# A small sheet against the helical face of DivK

A tyrosine stands out from a helix of DivK, the polar-differentiation response regulator of Betaproteobacteria, offering a broad ring to pack against and a hydroxyl for hydrogen bonding. Here an 88-residue minibinder is edited against the surface around it. All structures and changes in binding come from computer prediction, with nothing measured in the lab.

Target sequence: MGRRLLLVEDDERSRRLLVDVLGYYGFEVVSVGSGEEAIEVARRSLPDAALLDIQLPGISGFEVLAALRSMQGTDRLPILAVTASVMHEERARILEAGFDAYVPKPVNIRELTELLQRLLPESGPHDRG

Starting binder: QPYYSLKEALKKYKSDKKFLRRLQLLKDLLGGEFDDDVKADVYKMGDNLYIFFEFKGKEVLHVMIDGDLVLFIRDKKTGKKSVLKNKQ

Here is the predicted structure of the unmutated complex.
């Protein structure tokens, strides 16, 4: 079960697109439209990775990151930022905050799936024990 | 909000060979009742053009993945999901 993603995206069409496409690549996606919902979902069941839009209505992706990192067992949880900014200063701020990577908008599906597959490789049949 | 009906998208993208090929593939897959009057939400994300529409009680998202034309289909009545892939 090592491929559950928490996706935080407030735009319904973008959310449907990413859920469908990431599901096509074998990920189990739990998607929410707000940072507050993301924190609630994660408290009930930690994902294997999270993909957070930085600019959310209400609490920001940085606030969601902080909340997720405060939970037990999240030190090595991959948390990726989705951002419209490609400026060096913003990239440094994202990584200093504790995001493991960033994904520039508009999202490139191939690059995103390659990154996620590297962070969450498929388990071999041996892992089923 | 880059929403386009299929008719409006045709006016904007009529010289775009990739869009015209995608539209022809949709017509081939869905049959002759799928035409320019079908209401669609057409939008661009990066270099990709996405086509979301309702046809015969199904919600369909048409996207290009790894060079393949893929349809993500959800039956509105039952919620059943399916995927159709046209190899390229």
């Amino acid at each position: 079960m090592g491929r559950r993603l928490l996706l935080v995206e407030d735009d319904e069409r973008s959310r449907r697109l990413l859920v469908d496409v990431l599901g096509y690549y074998g990920f189990e996606v739990v998607s929410v439209g707000s940072g507050e919902e993301a924190i609630e979902v994660a408290r009930r069941s930690l994902p294997d990775a999270a993909l957070l839009d930085i600019q959310l209505p209400g609490i920001s992706g940085f606030e969601v990151l902080a909340a997720l990192r405060s939970m037990q067992g999240t030190d090595r949880l991959p948390i990726l930022a989705v951002t419209a900014s490609v400026m060096h200063e913003e990239r440094a701020r994202i990584l200093e905050a504790g995001f493991d990577a960033y994904v520039p908008k508009p999202v490139n599906i191939r690059e995103l799936t390659e990154l996620l597959q590297r962070l969450l490789p498929e388990s071999g049949p041996h892992d089923r024990g | 909000q880059p929403y386009y009906s299929l008719k409006e998208a045709l006016k904007k993208y009529k010289s775009d060979k990739k869009f015209l090929r995608r539209l022809q593939l949709l017509k081939d897959l869905l049959g002759g009742e799928f035409d320019d009057d079908v209401k669609a939400d057409v939008y661009k994300m990066g270099d990709n053009l996405y086509i979301f529409f309702e046809f015969k009680g199904k919600e369909v998202l048409h996207v290009m993945i790894d060079g393949d034309l893929v349809l993500f289909i959800r039956d509105k009545k039952t919620g059943k999901k399916s995927v159709l892939k046209n190899k390229q």

That tyrosine is the target's Y24. With L17, V21 and Y25 it forms a largely nonpolar patch, bordered by the charged R13, R16 and D20, with the target's P106 and V107 in a nearby loop. The binder lays a five-stranded sheet across this face. Each step edits the best design so far and is compared with it.

## From the tyrosine patch to the arginines

The predicted effect of the opening edit, F72->H, is that binding gets much weaker. On the binder's fourth strand, F72 rests against the target's D20, V21 and Y24. With histidine there, no reliable complex emerges. A smaller, more polar ring probably makes a poor cover for this patch.

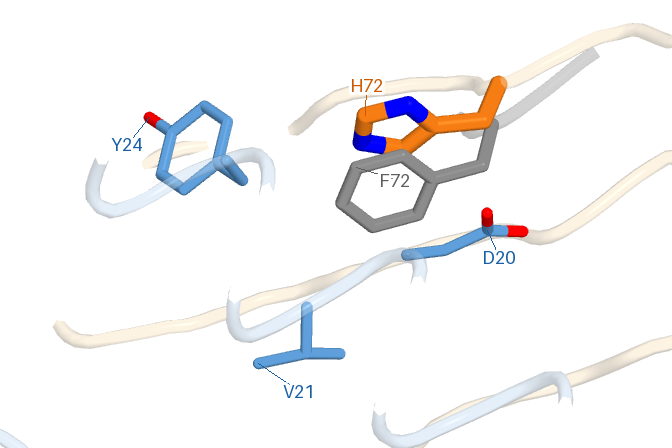
F72->H beside the target's D20, V21 and Y24, with the old side chain in gray, the new one in orange and target residues in blue. Dashes in these pictures mark polar contacts in a single prediction; the text follows the consensus of the predictions, so the two can differ.

The next step pairs M45->Y with V60->I, and in silico the affinity improves. On the first strand, M45 touches the target's S14 and L17. Tyrosine keeps L17, reaches P106 and V107, and hydrogen-bonds to the V107 backbone. Position 60 only grazes the target's R16 either way. The binder's F52 also gains contact with R13, and its F72 backbone bonds to R16. The tyrosine's reach is a plausible cause, though neither edit is tested alone. Both are carried forward.

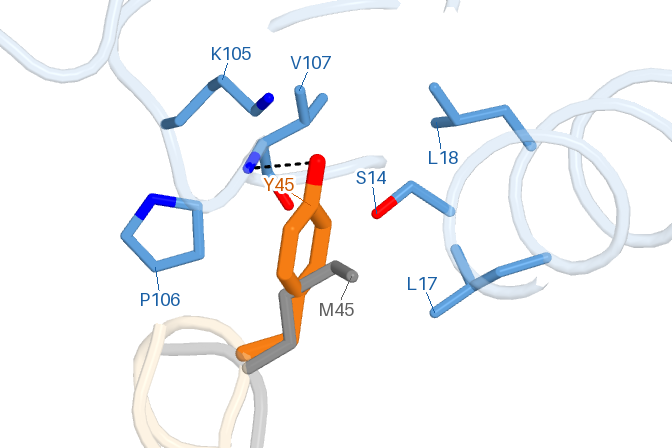
M45->Y with the target's S14, L17, L18, K105, P106 and V107.

For Y3->E, the predicted consequence for complex formation is a loss. Y3, in a loop near the binder's N-terminus, lies against the target's R13. Glutamate might seem a natural partner for arginine, but it makes no lasting contact, and the binder's F52 loses R13 too.

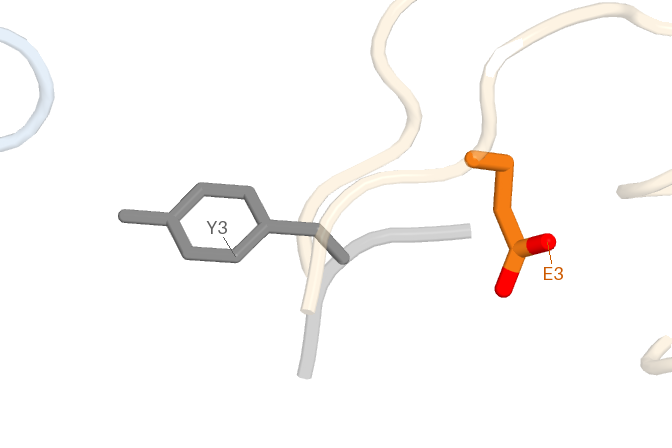
Y3->E, with the old binder laid onto the new pose and no target residue near enough to draw.

With F52->H, binding is expected to weaken. From the second strand, F52 touches the target's R13, R16 and L17, whereas histidine keeps only R16. The binder's Y43 gains a hydrogen bond to the R13 backbone, but the F72 backbone loses its bond to R16. Phenylalanine seems better suited to the leucine and the arginines' hydrocarbon stems.

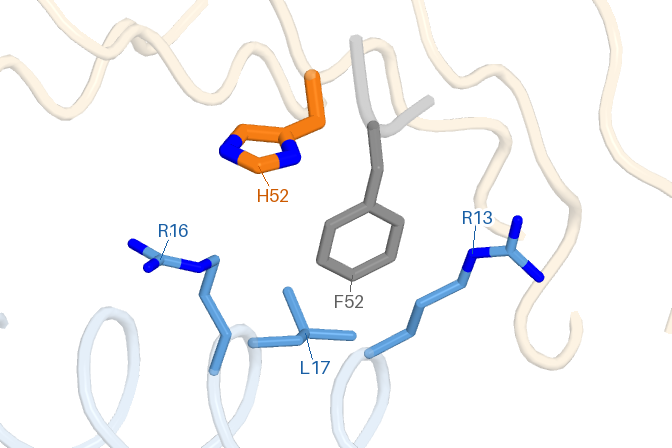
F52->H among the target's R13, R16 and L17.

## The face around Y24 and Y25

In silico, the F72->M variant's affinity declines. Methionine still meets the target's D20, V21 and Y24, but the backbone bond to R16 disappears, as does the contact between the binder's F52 and R13. A flexible nonpolar chain can evidently occupy the spot, though a rigid ring may hold it better.

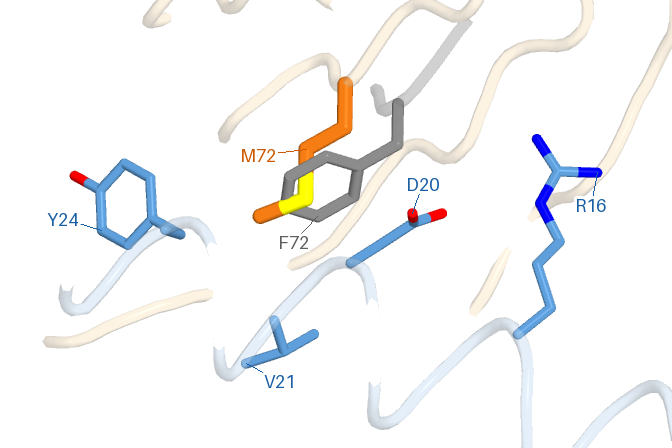
F72->M with the target's R16, D20, V21 and Y24.

Together, I65->K and F72->Y bring a large predicted loss. I65, on the third strand, packs against the target's Y24 and Y25, beside the surface F72 covers. The variant has no dependable pose. Either the new charge or the new hydroxyl could be costly to bury, and this step cannot separate them.

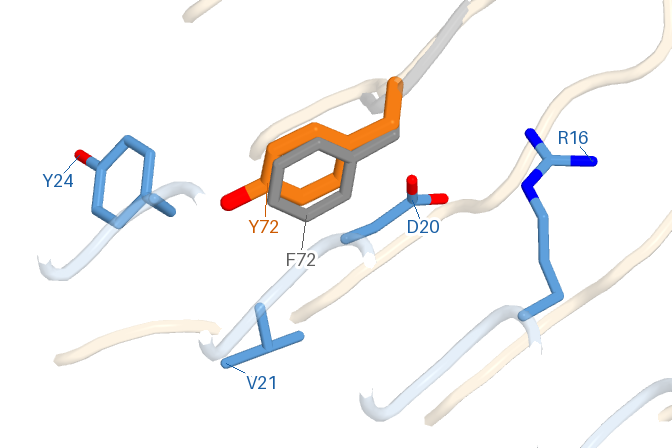
F72->Y near the target's R16, D20, V21 and Y24, with the variant laid onto the earlier design's pose.

The predicted effect of I65->L is stronger binding. Leucine touches the same target residues, Y24 and Y25, so the contacts alone do not explain the gain. Its branch lies farther from the backbone and may fit the rings more comfortably. L65 joins the best design so far.

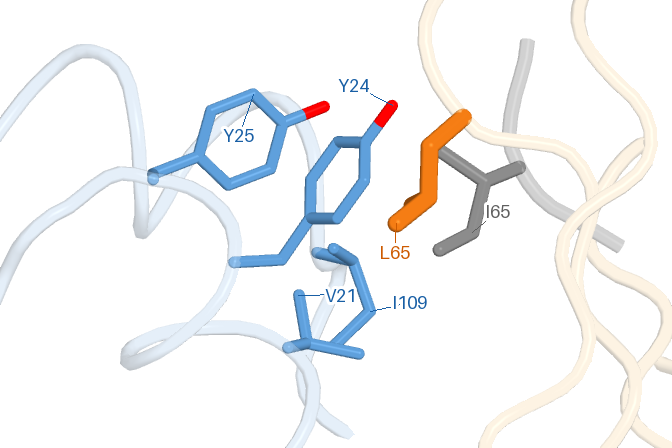
I65->L with the target's V21, Y24, Y25 and I109.

## The sheet and its surroundings

When G31->N is combined with Y43->L, computed affinity falls. Position 31, in a binder loop, stays clear of the target. On the first strand, Y43 has no persistent contact, while leucine reaches the target's P106. The binder's Q1 also meets P106 and its Y3 meets R13, but its L61 loses D20 and its E59 approaches the like-charged E12. These shifts do not single out either edit.

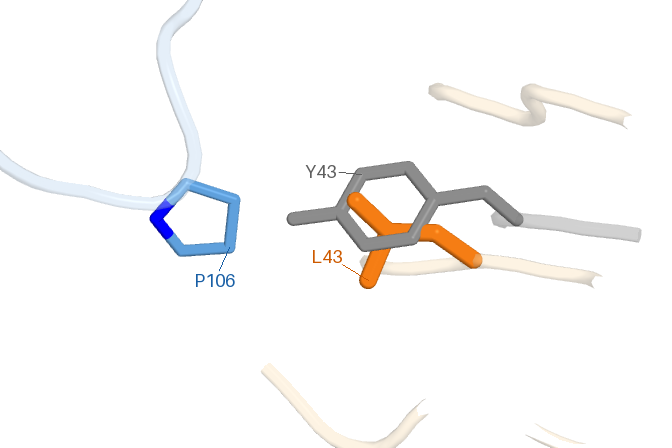
Y43->L beside the target's P106.

For Y50->F with F52->I, both on the second strand, the modelled result is a loss. Position 50 keeps the target's L17 but trades I109 for V21, and position 52 keeps R13 but loses R16. The binder's Y43 gains S14 and L17, and its Y45 swaps P106 for L17. Its L65 leaves Y25, and its E59 backbone loses a bond to R16. The original aromatic pair may help seat the whole sheet.

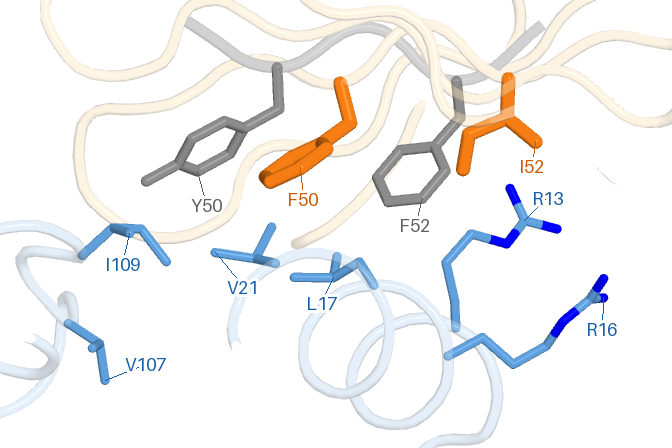
Y50->F and F52->I with the target's R13, R16, L17, V21, V107 and I109.

H62->G is expected to weaken binding. Neither residue makes a steady contact with the target, so the interface offers no direct explanation. Glycine generally destabilizes a strand, and here it may loosen the one carrying the binder's L61 and L65.

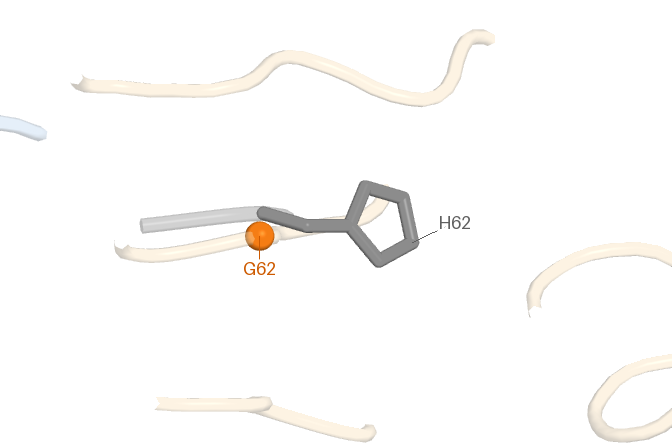
H62->G, with no target residue near enough to draw.

In silico, affinity drops sharply with L23->F. This position, in the binder's second helix, engages the target neither before nor after, leaving the result unexplained by contacts. The bulkier ring might disturb the binder's own packing.

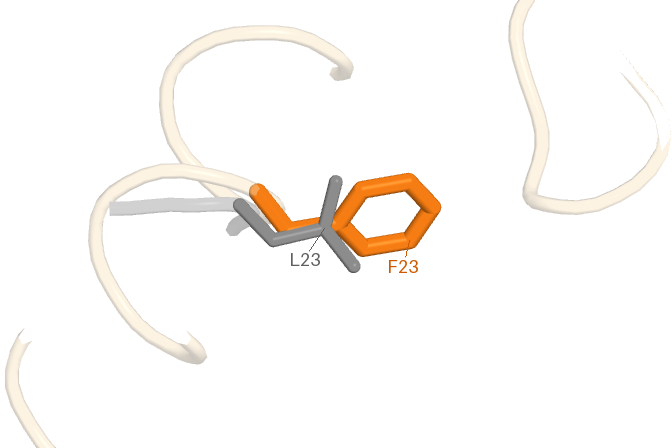
L23->F, with the old binder laid onto the new pose and no target residue within drawing range.

## The tyrosine and arginine flanks

The predicted consequence of L65->R is a large loss. Leucine sits against the target's Y24 and Y25, and with arginine the model finds no convincing complex. Although arginine can stack on tyrosine, this spot appears to prefer a compact, uncharged group, consistent with the earlier lysine variant.

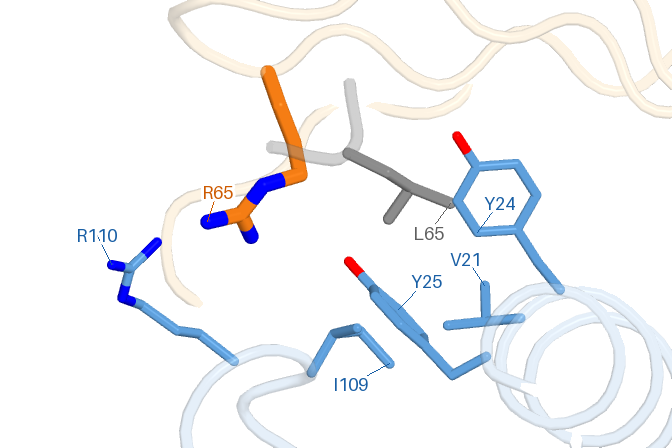
L65->R near the target's V21, Y24, Y25, I109 and R110, with the variant laid onto the earlier design's pose.

Y3->E returns on the updated binder, and its predicted effect is again weaker binding. This time neither residue holds a target contact. The binder's Y45 gains L17 and V107, but its F52 loses R13, its L65 loses Y25, and its F72 backbone loses R16. The F52 contact vanishes in both glutamate variants, suggesting an indirect role for Y3.

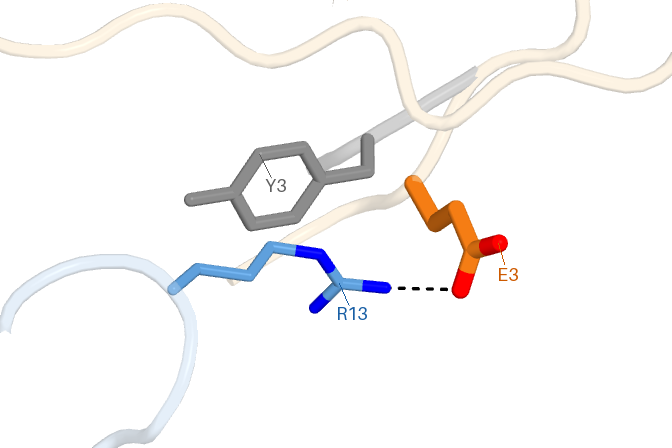
Y3->E near the target's R13, with the old binder laid onto the new pose.

With D66->T and F72->K, computed affinity declines steeply. The binder's loop residue D66 packs against the target's Y25 and hydrogen-bonds to it, while F72 covers D20, V21 and Y24. No trustworthy pose remains. Lysine could in principle pair with D20, but it would bring charge onto a nonpolar surface, and threonine may not replace the aspartate's bond. Their separate costs are unknown.

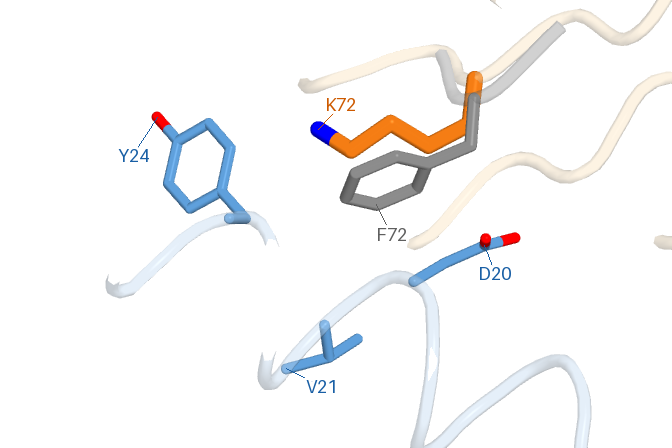
F72->K near the target's D20, V21 and Y24, with the variant laid onto the earlier design's pose.

Y43->L on its own yields a predicted loss. Neither side chain keeps a regular contact with the target, so the cause is unclear. The earlier decline alongside G31->N therefore need not come from the asparagine.

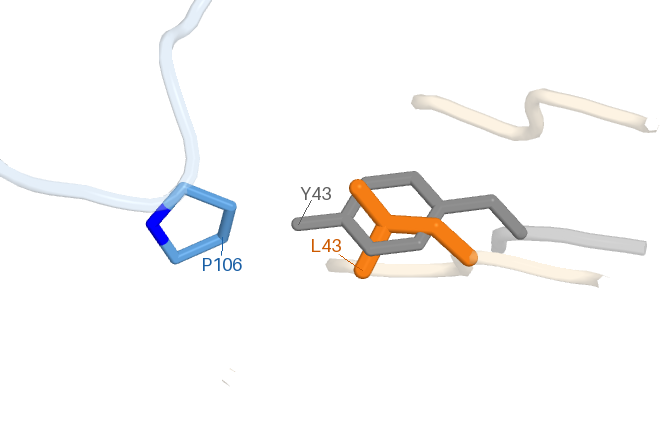
Y43->L and the target's P106.

The expected effect of F52->V with F72->H is much weaker binding. One phenylalanine lies against the target's R13 and R16, the other against D20, V21 and Y24, and without them no pose is reliable. F72->H alone had a similar outcome in the starting binder, so the valine's share cannot be judged.

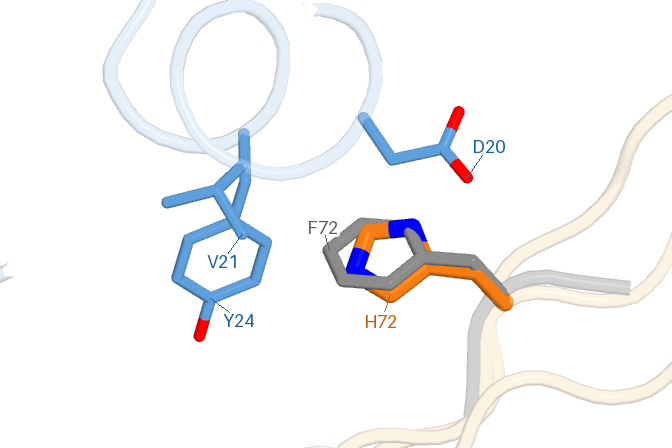
F72->H near the target's D20, V21 and Y24, with the variant laid onto the earlier design's pose.

In silico, Y43->L paired with E59->S improves affinity. L43 only brushes the target's P106. On the third strand, serine replaces the salt bridge from E59 to the target's R16 with a hydrogen bond and keeps the backbone bond, while the binder's Y3 regains R13. Since Y43->L alone is predicted to be unfavorable, serine appears to make the difference, at least alongside L43. Perhaps a short polar group lets R16 settle better against the sheet. Both edits are kept.

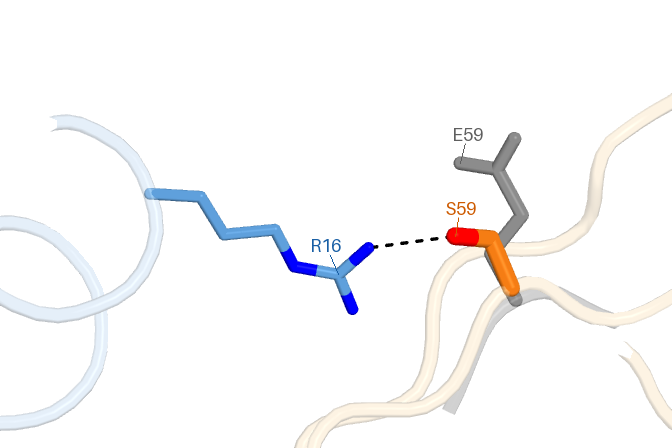
E59->S beside the target's R16.

## The whole interface

The best design overall carries Y43->L, M45->Y, E59->S, V60->I and I65->L. It is predicted to bind far better than the starting binder, with a confidently modelled interface.

Final binder: QPYYSLKEALKKYKSDKKFLRRLQLLKDLLGGEFDDDVKADVLKYGDNLYIFFEFKGKSILHVMLDGDLVLFIRDKKTGKKSVLKNKQ

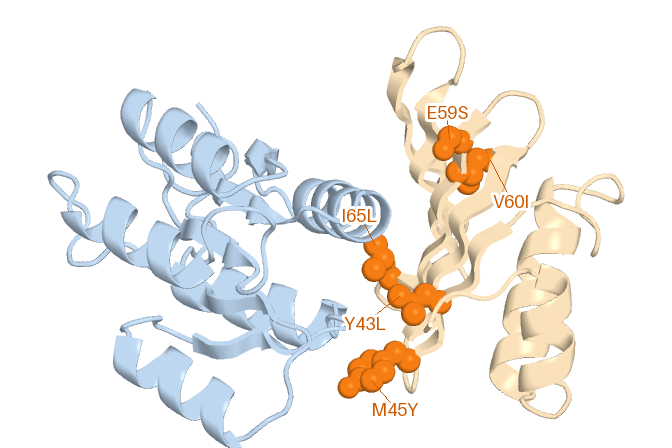
The final complex, with the target in pale blue, the binder in pale orange and the side chains that differ from the start as orange spheres.

The predictions favor nonpolar cover for the target's V21, Y24 and Y25: phenylalanine at binder position 72 and leucine at 65. Beside them, the binder's V70 rests on Y24 and its D66 hydrogen-bonds to Y25, though neither is tested alone.

Across the target's L17 and the P106 loop, the favored design uses tyrosines at 45 and 50, with Y50 bonding to the V107 backbone and L61 adding cover on L17. The target's R13 takes aromatic packing from Y3 and F52 and a salt bridge from D41. Its R16 accepts a small polar partner at 59, shown only in company with L43, and bonds to the binder's backbone at 59 and 72. The binder's R74 pairs with the target's D20, although it also lies close to the like-charged R16.

The predictions disfavor positive charge at binder position 65, replacing the phenylalanine at 52 or 72, and glutamate at 3. They also favor keeping the binder's L23 and H62, which may support its fold without touching the target.